Q: The target is a gamma-glutamylcyclotransferase family protein from Desulfobulbus.

Target sequence: MNQFLFVYGTLKQGFPNHSLMKGAYCIGAGHTARKFAMYKHVVPYVIKGQAVTHIHGEVYSIHPSMLETLDLFEGNPVWNCRELVDVVLDADASQVSAWMYFSDTAVGDLVESGVYTRD

Starting nanobody, numbered sequentially like the target: QVQLVESGGGLVQPGGSLRLSCAASGIILSDYAVGWYRQAPGKQRELVARSISPDLSRYADSVKGRFTISRDNDKSTVYLQMNSLKPEDTAVYYCNIIPVSDDASPGDISWGQGTQVTVSS

Predicted starting complex, target first:
């Protein structure tokens, strides 16, 4: 039974770690229904406890077994945790419940747009 | 293709120290986050330390204050200094690296064989 994963960082299409999404099906671009804060120091960190903006990214349909691999990659529970959140799909404004990784530590500069970009 | 070779494990008494090394030949290490994982028999592999940059490292609660992750970019080598070792630290230790810059190679990084650490009472 597949689940949804919302990715906003280096797992996105065209980013360095996207190969870890091999085998997942991209549903499309979207944004979180609730507001959070994204910070950047080398990579992005999203914090639950600050309501700054909607976080933008991509939603994937994943096999549940991928969560074990992704938890190791993301460093759960040492580095971050994952929770189900509502994501609004850009194409049709429909909502899905998707896993999302959060950091408990704000590191670096605030990304006011909620969009992680290269450079 | 990135190859990771762990070394420096061994048998040590409780309270002892070991320094693990991970050779990551053929890459510019500064383009990567680096981490040490461990797996005890019958348990899931777990992250014990990770360094994203020289000024950002995190540790599992069970090893805080005892383990220190470091790197030498010139030698493309990652280290884990383990002090005050306990029997519960007995495990095979693995390193891993994760691309964090556009200059890094694509991120399909295979686990190495690891290095055994045994802390015998």
């Amino acid at each position: 039974m597949n689940q949804f994963l919302f990715v906003y960082g280096t797992l996105k299409q065209g980013f360095p770690n996207h190969s870890l999404m091999k085998g997942a099906y991209c549903i499309g671009a979207g944004h979180t229904a609730r507001k959070f804060a994204m910070y950047k120091h080398v990579v992005p960190y999203v914090i639950k406890g600050q309501a700054v903006t909607h976080i933008h990214g991509e939603v994937y349909s994943i096999h549940p077994s991928m969560l074990e691999t992704l938890d190791l990659f993301e460093g759960n529970p040492v580095w971050n945790c994952r929770e189900l959140v509502d994501v609004v799909l850009d194409a049709d404004a429909s909502q899905v419940s998707a896993w999302m990784y959060f950091s408990d530590t704000a590191v670096g500069d605030l990304v006011e747009s909620g969009v992680y970009t290269r450079d | 293709q990135v190859q990771l070779v762990e070394s420096g494990g061994g048998l040590v008494q409780p309270g002892g120290s070991l320094r693990l090394s991970c050779a990551a030949s053929g890459i510019i290490l500064s383009d990567y986050a680096v981490g040490w994982y461990r797996q005890a028999p019958g348990k899931q592999r777990e992250l014990v330390a990770r360094s994203i940059s020289p000024d950002l490292s995190r540790y599992a609660d069970s090893v805080k204050g005892r383990f220190t992750i470091s790197r030498d970019n010139d030698k493309s080598t990652v280290y884990l200094q383990m002090n005050s070792l306990k029997p519960e630290d007995t495990a095979v230790y693995y390193c891993n690296i994760i691309p964090v810059s556009d200059d890094a190679s694509p991120g399909d990084i295979s686990w190495g064989q690891g290095t055994q650490v045994t802390v015998s009472s």

A: All structures and binding changes here are computed predictions, not experimental observations.

Q: The binder's R50, in CDR2, hydrogen-bonds to the backbone of target F73 and rests against target W79. What does R50→H do?

A: It ranks far worse, so the starting design remains the parent. No reliable pose emerges, leaving the new contacts unknown. Histidine may be too short to reach that backbone.

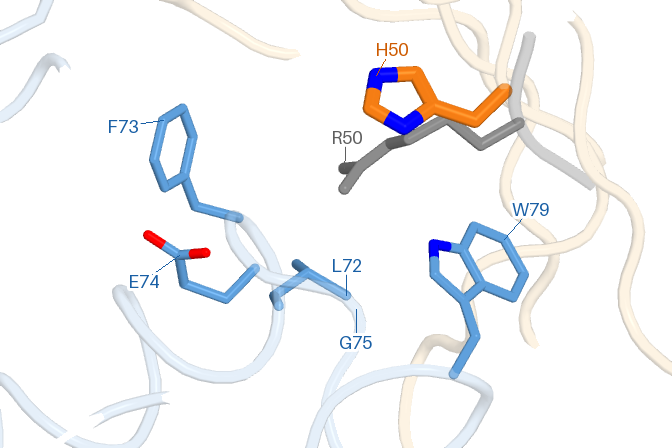
R50→H near target L72, F73 and W79, with the old side chain gray, the new one orange and target residues blue. These views use one predicted model apiece and draw its polar contacts as dashes; a bond that most other predictions lack is treated as absent in the text.

Q: And I109→M in CDR3, where isoleucine makes no consistent target contact?

A: This is predicted to boost binding and becomes the parent. Methionine lies against target L20, T69, L72 and F73, its flexible chain apparently reaching a largely hydrophobic helical patch that isoleucine misses. Binder R50 and R58 also gain hydrogen bonds to the target.

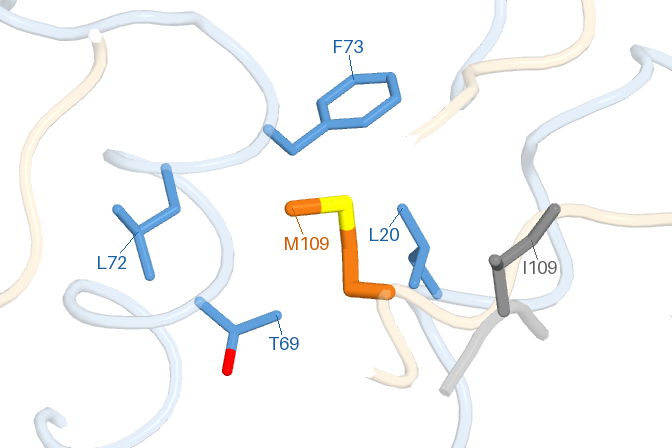
I109→M near target L20, T69, L72 and F73, with the old binder overlaid on the new pose.

Q: Binder R58, in CDR2, contacts target W79, hydrogen-bonds to its backbone and to T105, and forms a salt bridge with D104. What about R58→P?

A: Predicted binding is reduced. Proline keeps only the W79 packing, probably because it has neither a charge nor a hydrogen-bond donor.

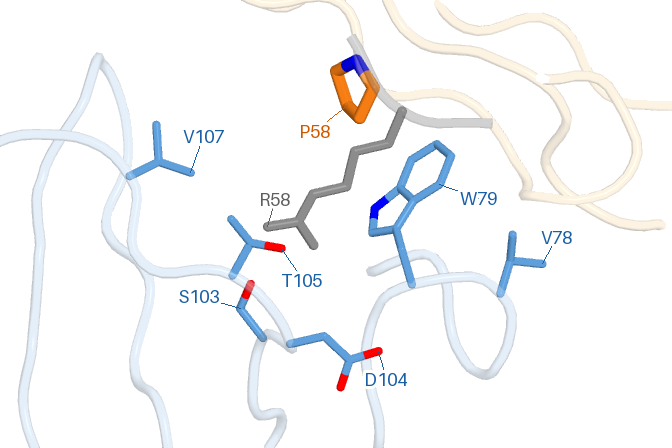
R58→P near target W79, D104 and T105.

Q: What of R50→F/R58→Q? Both arginines touch target W79; R50 bonds to the target backbone at L72, F73 and E74, and R58 to W79, D104 and T105.

A: The candidate ranks far worse. Both replacements still touch W79, but the polar contacts vanish, and binder M109 loses target F73. Packing alone seems insufficient, though the blame cannot be divided between the changes.

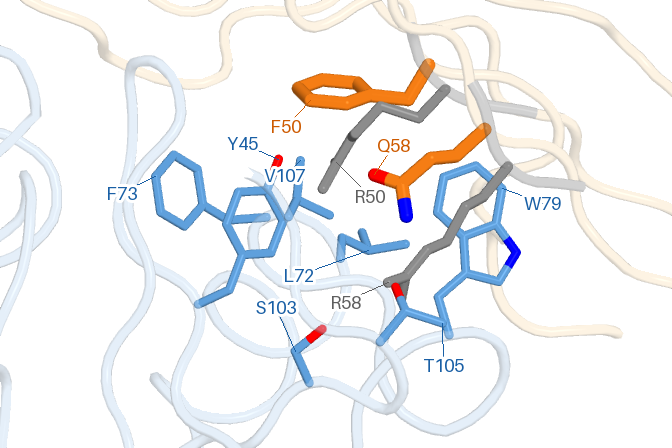
R50→F/R58→Q near target L72, F73, W79 and T105.

Q: How does S53→D/S105→P fare? Binder S53, in CDR2, hydrogen-bonds to target H41, while S105, in CDR3, has no lasting contact.

A: Predicted binding is improved, and both changes carry forward. D53 keeps the bond and adds packing against H41, while P105 still makes no stable contact. Binder G107 gains a backbone bond to target P16, although R58 loses its salt bridge. Aspartate may suit the histidine, or proline may steady the loop; neither is isolated.

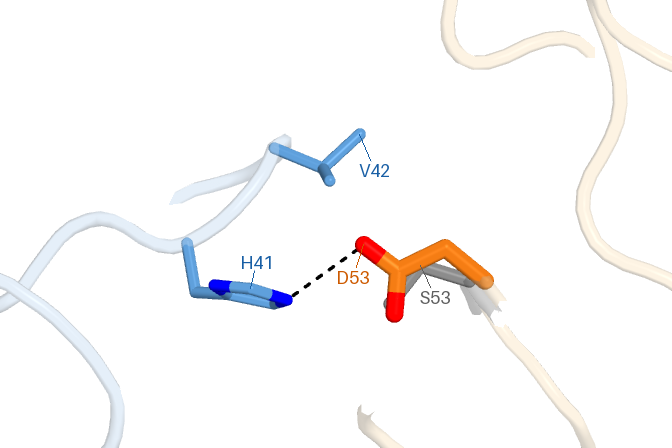
S53→D near target H41 and V42.

Q: Binder D102, in CDR3, lies against target R118 and forms a salt bridge with it. What happens with D102→W?

A: Predicted binding is essentially unchanged, so the parent stays. Tryptophan spreads over target F15, P16 and R118, perhaps offsetting the lost salt bridge and binder P99's lost packing on P16.

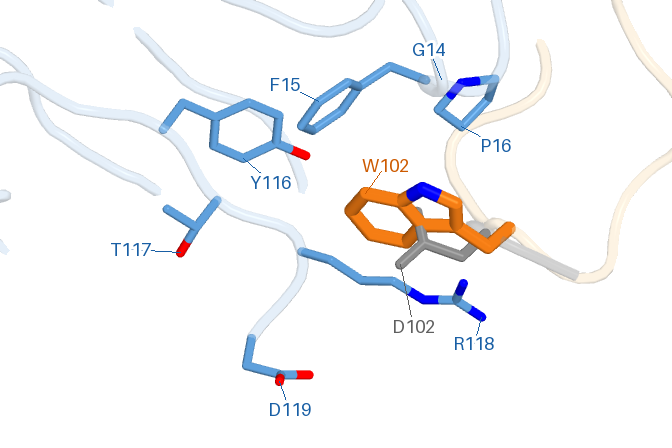
D102→W near target F15, P16 and R118.

Q: And D108→P, where the CDR3 aspartate only grazes target L20?

A: It ranks worse. Proline just brushes target S19, and binder R50 loses its bond to the backbone of target L72. Proline might distort the loop beside binder M109, but the local contacts explain little.

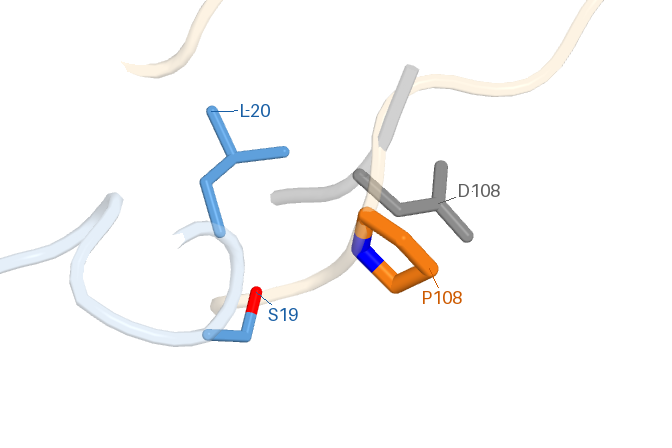
D108→P near target S19 and L20.

Q: Binder P106, also in CDR3, lightly touches target P16 and S19. What does P106→I do?

A: It is predicted to diminish binding. Isoleucine settles against target P16, but binder P99 loses its own packing there. The original proline may matter more for loop shape than for contact.

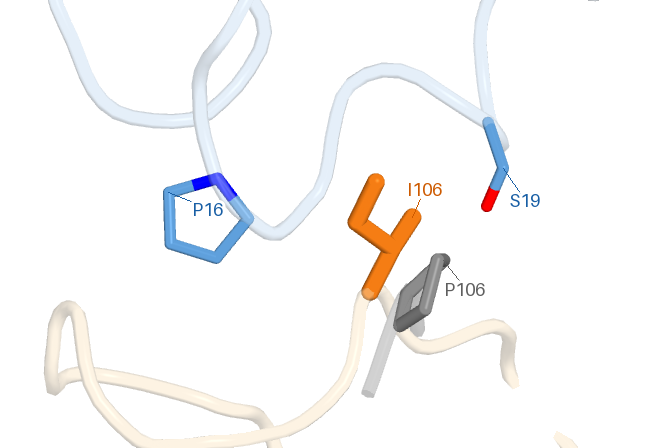
P106→I near target P16 and S19.

Q: What about D102→Y, replacing the binder's salt-bridge partner for target R118?

A: The candidate ranks about level with the parent, which is kept. Tyrosine rests on R118 and hydrogen-bonds to the backbone of target R118 and D119, apparently an even trade.

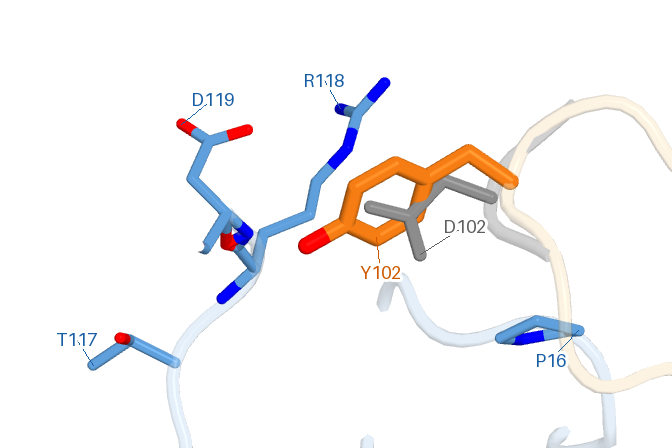
D102→Y near target R118 and D119.

Q: In the parent, binder R58 contacts target W79 and hydrogen-bonds to its backbone, S103 and T105. How does R58→K compare?

A: It ranks better and becomes the parent. Lysine keeps those contacts and restores the salt bridge with target D104. Its compact charged tip probably fits this polar loop more readily than arginine's broad one.

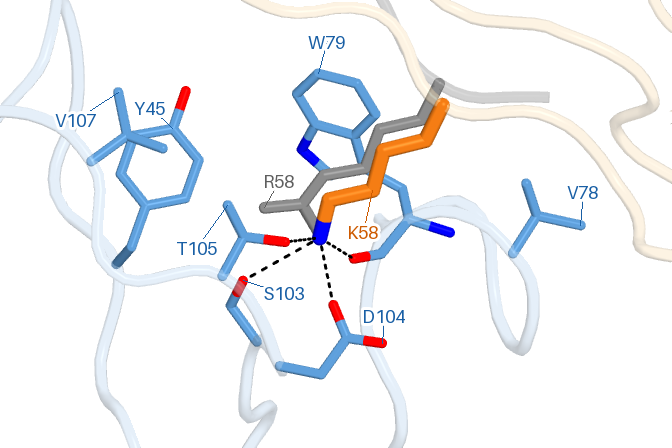
R58→K near target W79, S103, D104 and T105.

Q: Binder I52, in CDR2, sits against target V42 and W79. What follows from I52→N?

A: Predicted binding is reduced. Asparagine keeps W79 and hydrogen-bonds to target Y45, but leaves V42. Despite new bonds elsewhere, binder D53 loses its bond to target H41, and D102 its salt bridge. This spot seems to prefer a hydrophobic side chain.

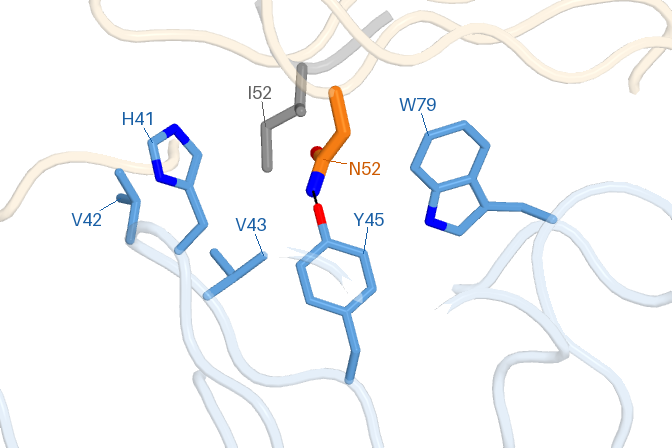
I52→N near target V42, Y45 and W79.

Q: And M109→T, where the binder's methionine covers target L20, L72 and F73?

A: That is predicted to diminish binding. Threonine makes no lasting contact, and binder R50 and G107 lose hydrogen bonds to the target. Like isoleucine, it branches near the backbone and probably lacks the reach.

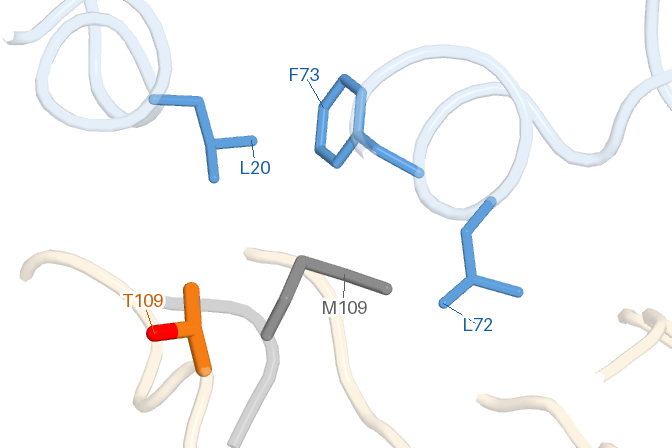
M109→T near target L20, L72 and F73.

Q: Binder P99, in CDR3, nestles against target P16 and N17, and its backbone bonds to N17. What does P99→L do?

A: Predicted binding is sharply reduced. Leucine keeps the bond and the P16 contact but not the N17 packing. Binder R45 also loses target L72, and M109 loses target L20, suggesting that proline helps position the wider interface.

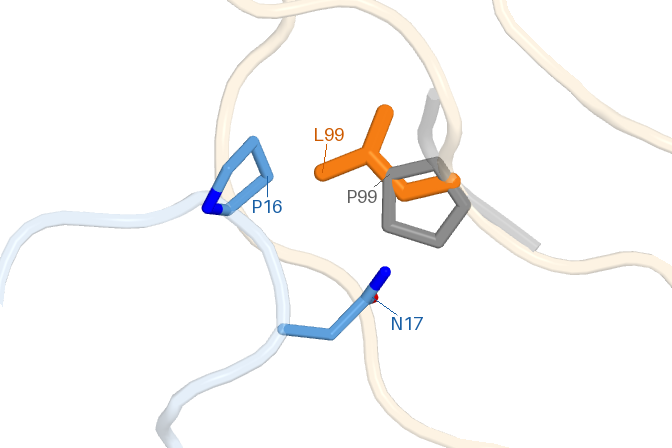
P99→L near target P16 and N17.

Q: What about K58→Y? The binder's lysine touches target W79 and bonds to its backbone, S103, D104 and T105.

A: It ranks far worse. Tyrosine retains only the W79 packing, while binder R50 loses that contact and framework L47 shifts from target V78 to W79. A bulky neutral ring probably crowds its neighbours without replacing the polar bonds.

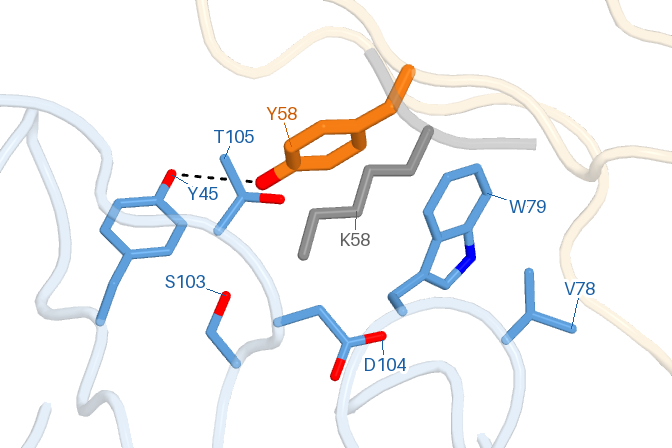
K58→Y near target W79, S103, D104 and T105.

Q: How does D102→S fare, given the binder aspartate's packing and salt bridge with target R118?

A: Predicted binding is about the same, and the parent stays. Serine merely skims target P16. With nothing replacing it, the salt bridge appears dispensable, which may also explain why tryptophan and tyrosine are tolerated.

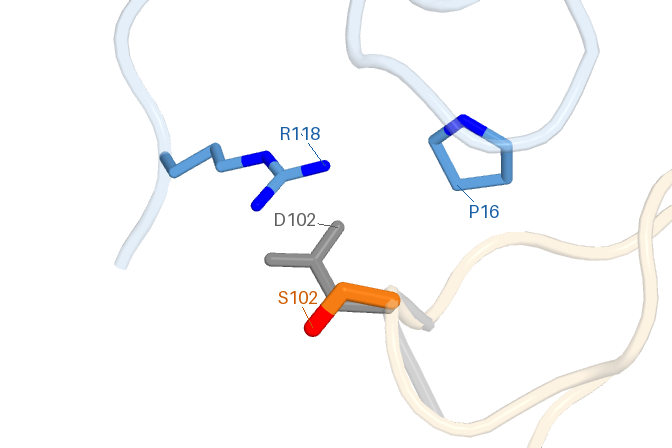
D102→S near target P16 and R118.

Q: And I52→P/D55→E in CDR2? Binder I52 contacts target V42 and W79, while D55 hardly meets target H41.

A: The pair is predicted to diminish binding greatly. Proline keeps only W79, glutamate finds no steady partner, and binder K58 loses its bond to target S103. Losing V42 or reshaping CDR2 could be responsible, but the changes cannot be separated.

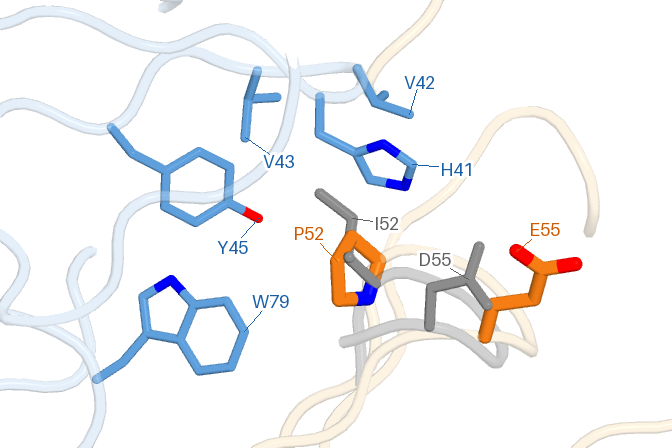
I52→P/D55→E near target H41, V42 and W79.

Q: Binder D53 both hydrogen-bonds to and leans on target H41. What happens with D53→I?

A: The candidate ranks worse. Isoleucine only brushes target H41 and V42. Serine and aspartate both bond to the histidine, so a polar partner probably matters here.

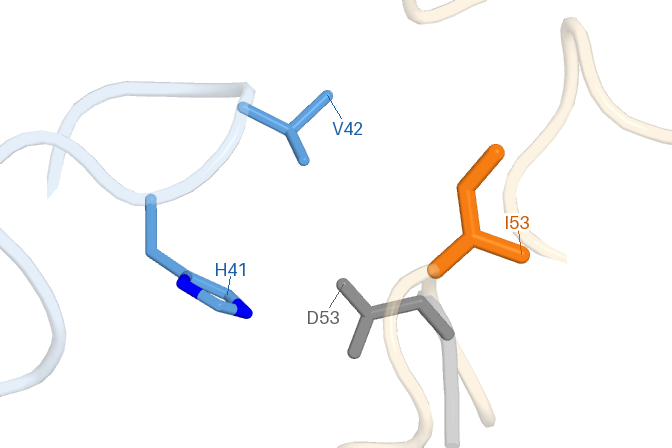
D53→I near target H41 and V42.

Q: What of I52→T/I98→T? Binder I52 touches target V42 and W79, and I98, in CDR3, touches target F73.

A: Predicted binding is greatly reduced. T98 still meets F73 and T52 keeps W79, but the V42 contact goes, as do binder D53's contacts with target H41 and R50's bond to target L72. Smaller, more polar side chains probably cover these hydrophobic surfaces poorly, though each change's share is unknown.

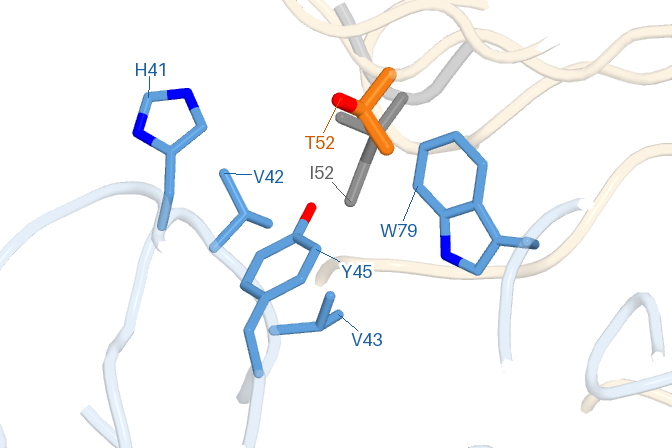
I52→T near target H41, V42 and W79.

Q: The backbone of binder G107, in CDR3, hydrogen-bonds to target P16 and S19. What does G107→L do?

A: It ranks about the same, and the parent is retained. Leucine loses both bonds and only grazes S19. The contacts do not explain why this costs so little.

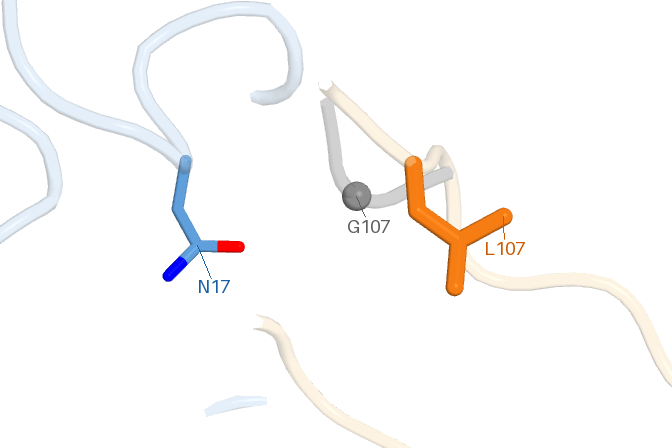
G107→L near target N17.

Q: Which design ranks best overall?

A: The one carrying S53→D/R58→K/S105→P/I109→M. It ranks far better than the start, with a confidently predicted interface.

Its sequence: QVQLVESGGGLVQPGGSLRLSCAASGIILSDYAVGWYRQAPGKQRELVARSIDPDLSKYADSVKGRFTISRDNDKSTVYLQMNSLKPEDTAVYYCNIIPVSDDAPPGDMSWGQGTQVTVSS

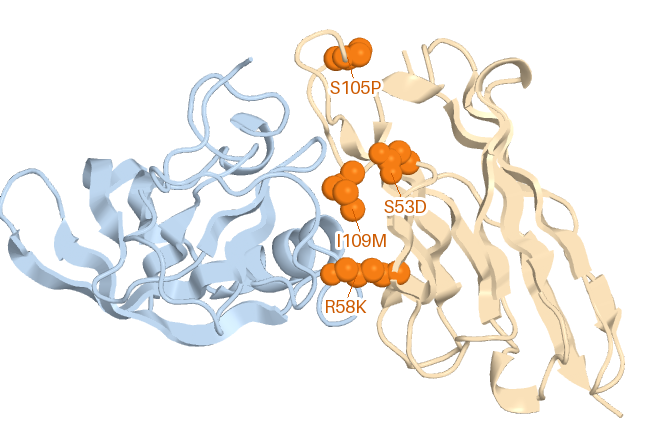
The final complex, with the target pale blue, the binder pale orange and side chains that differ from the start as orange spheres.

Q: What does this target want from a binder?

A: The predictions favor hydrophobic packing flanked by long, positively charged side chains. In the binder, that means methionine at 109 to reach target L20, L72 and F73, and isoleucine at 52 against target V42 and W79. Arginine at 50 bonds to the target backbone at L72 and F73, while lysine at 58 links target W79 to the S103–T105 loop. Position 53 favors a hydrogen-bonding partner for target H41, and proline at 99 suits target P16 and N17.

Binder I98 against target F73, and V100 against target V42 and V43, add packing, though neither is changed alone. Binder position 102 tolerates varied side chains, and 107 accepts leucine.

The predictions argue against replacing R50, removing the positive charge at 58, or putting short polar residues at 52 or 109. They also disfavor swapping out the prolines at 99 and 106 or adding one at 108, probably because CDR3's shape matters alongside its contacts.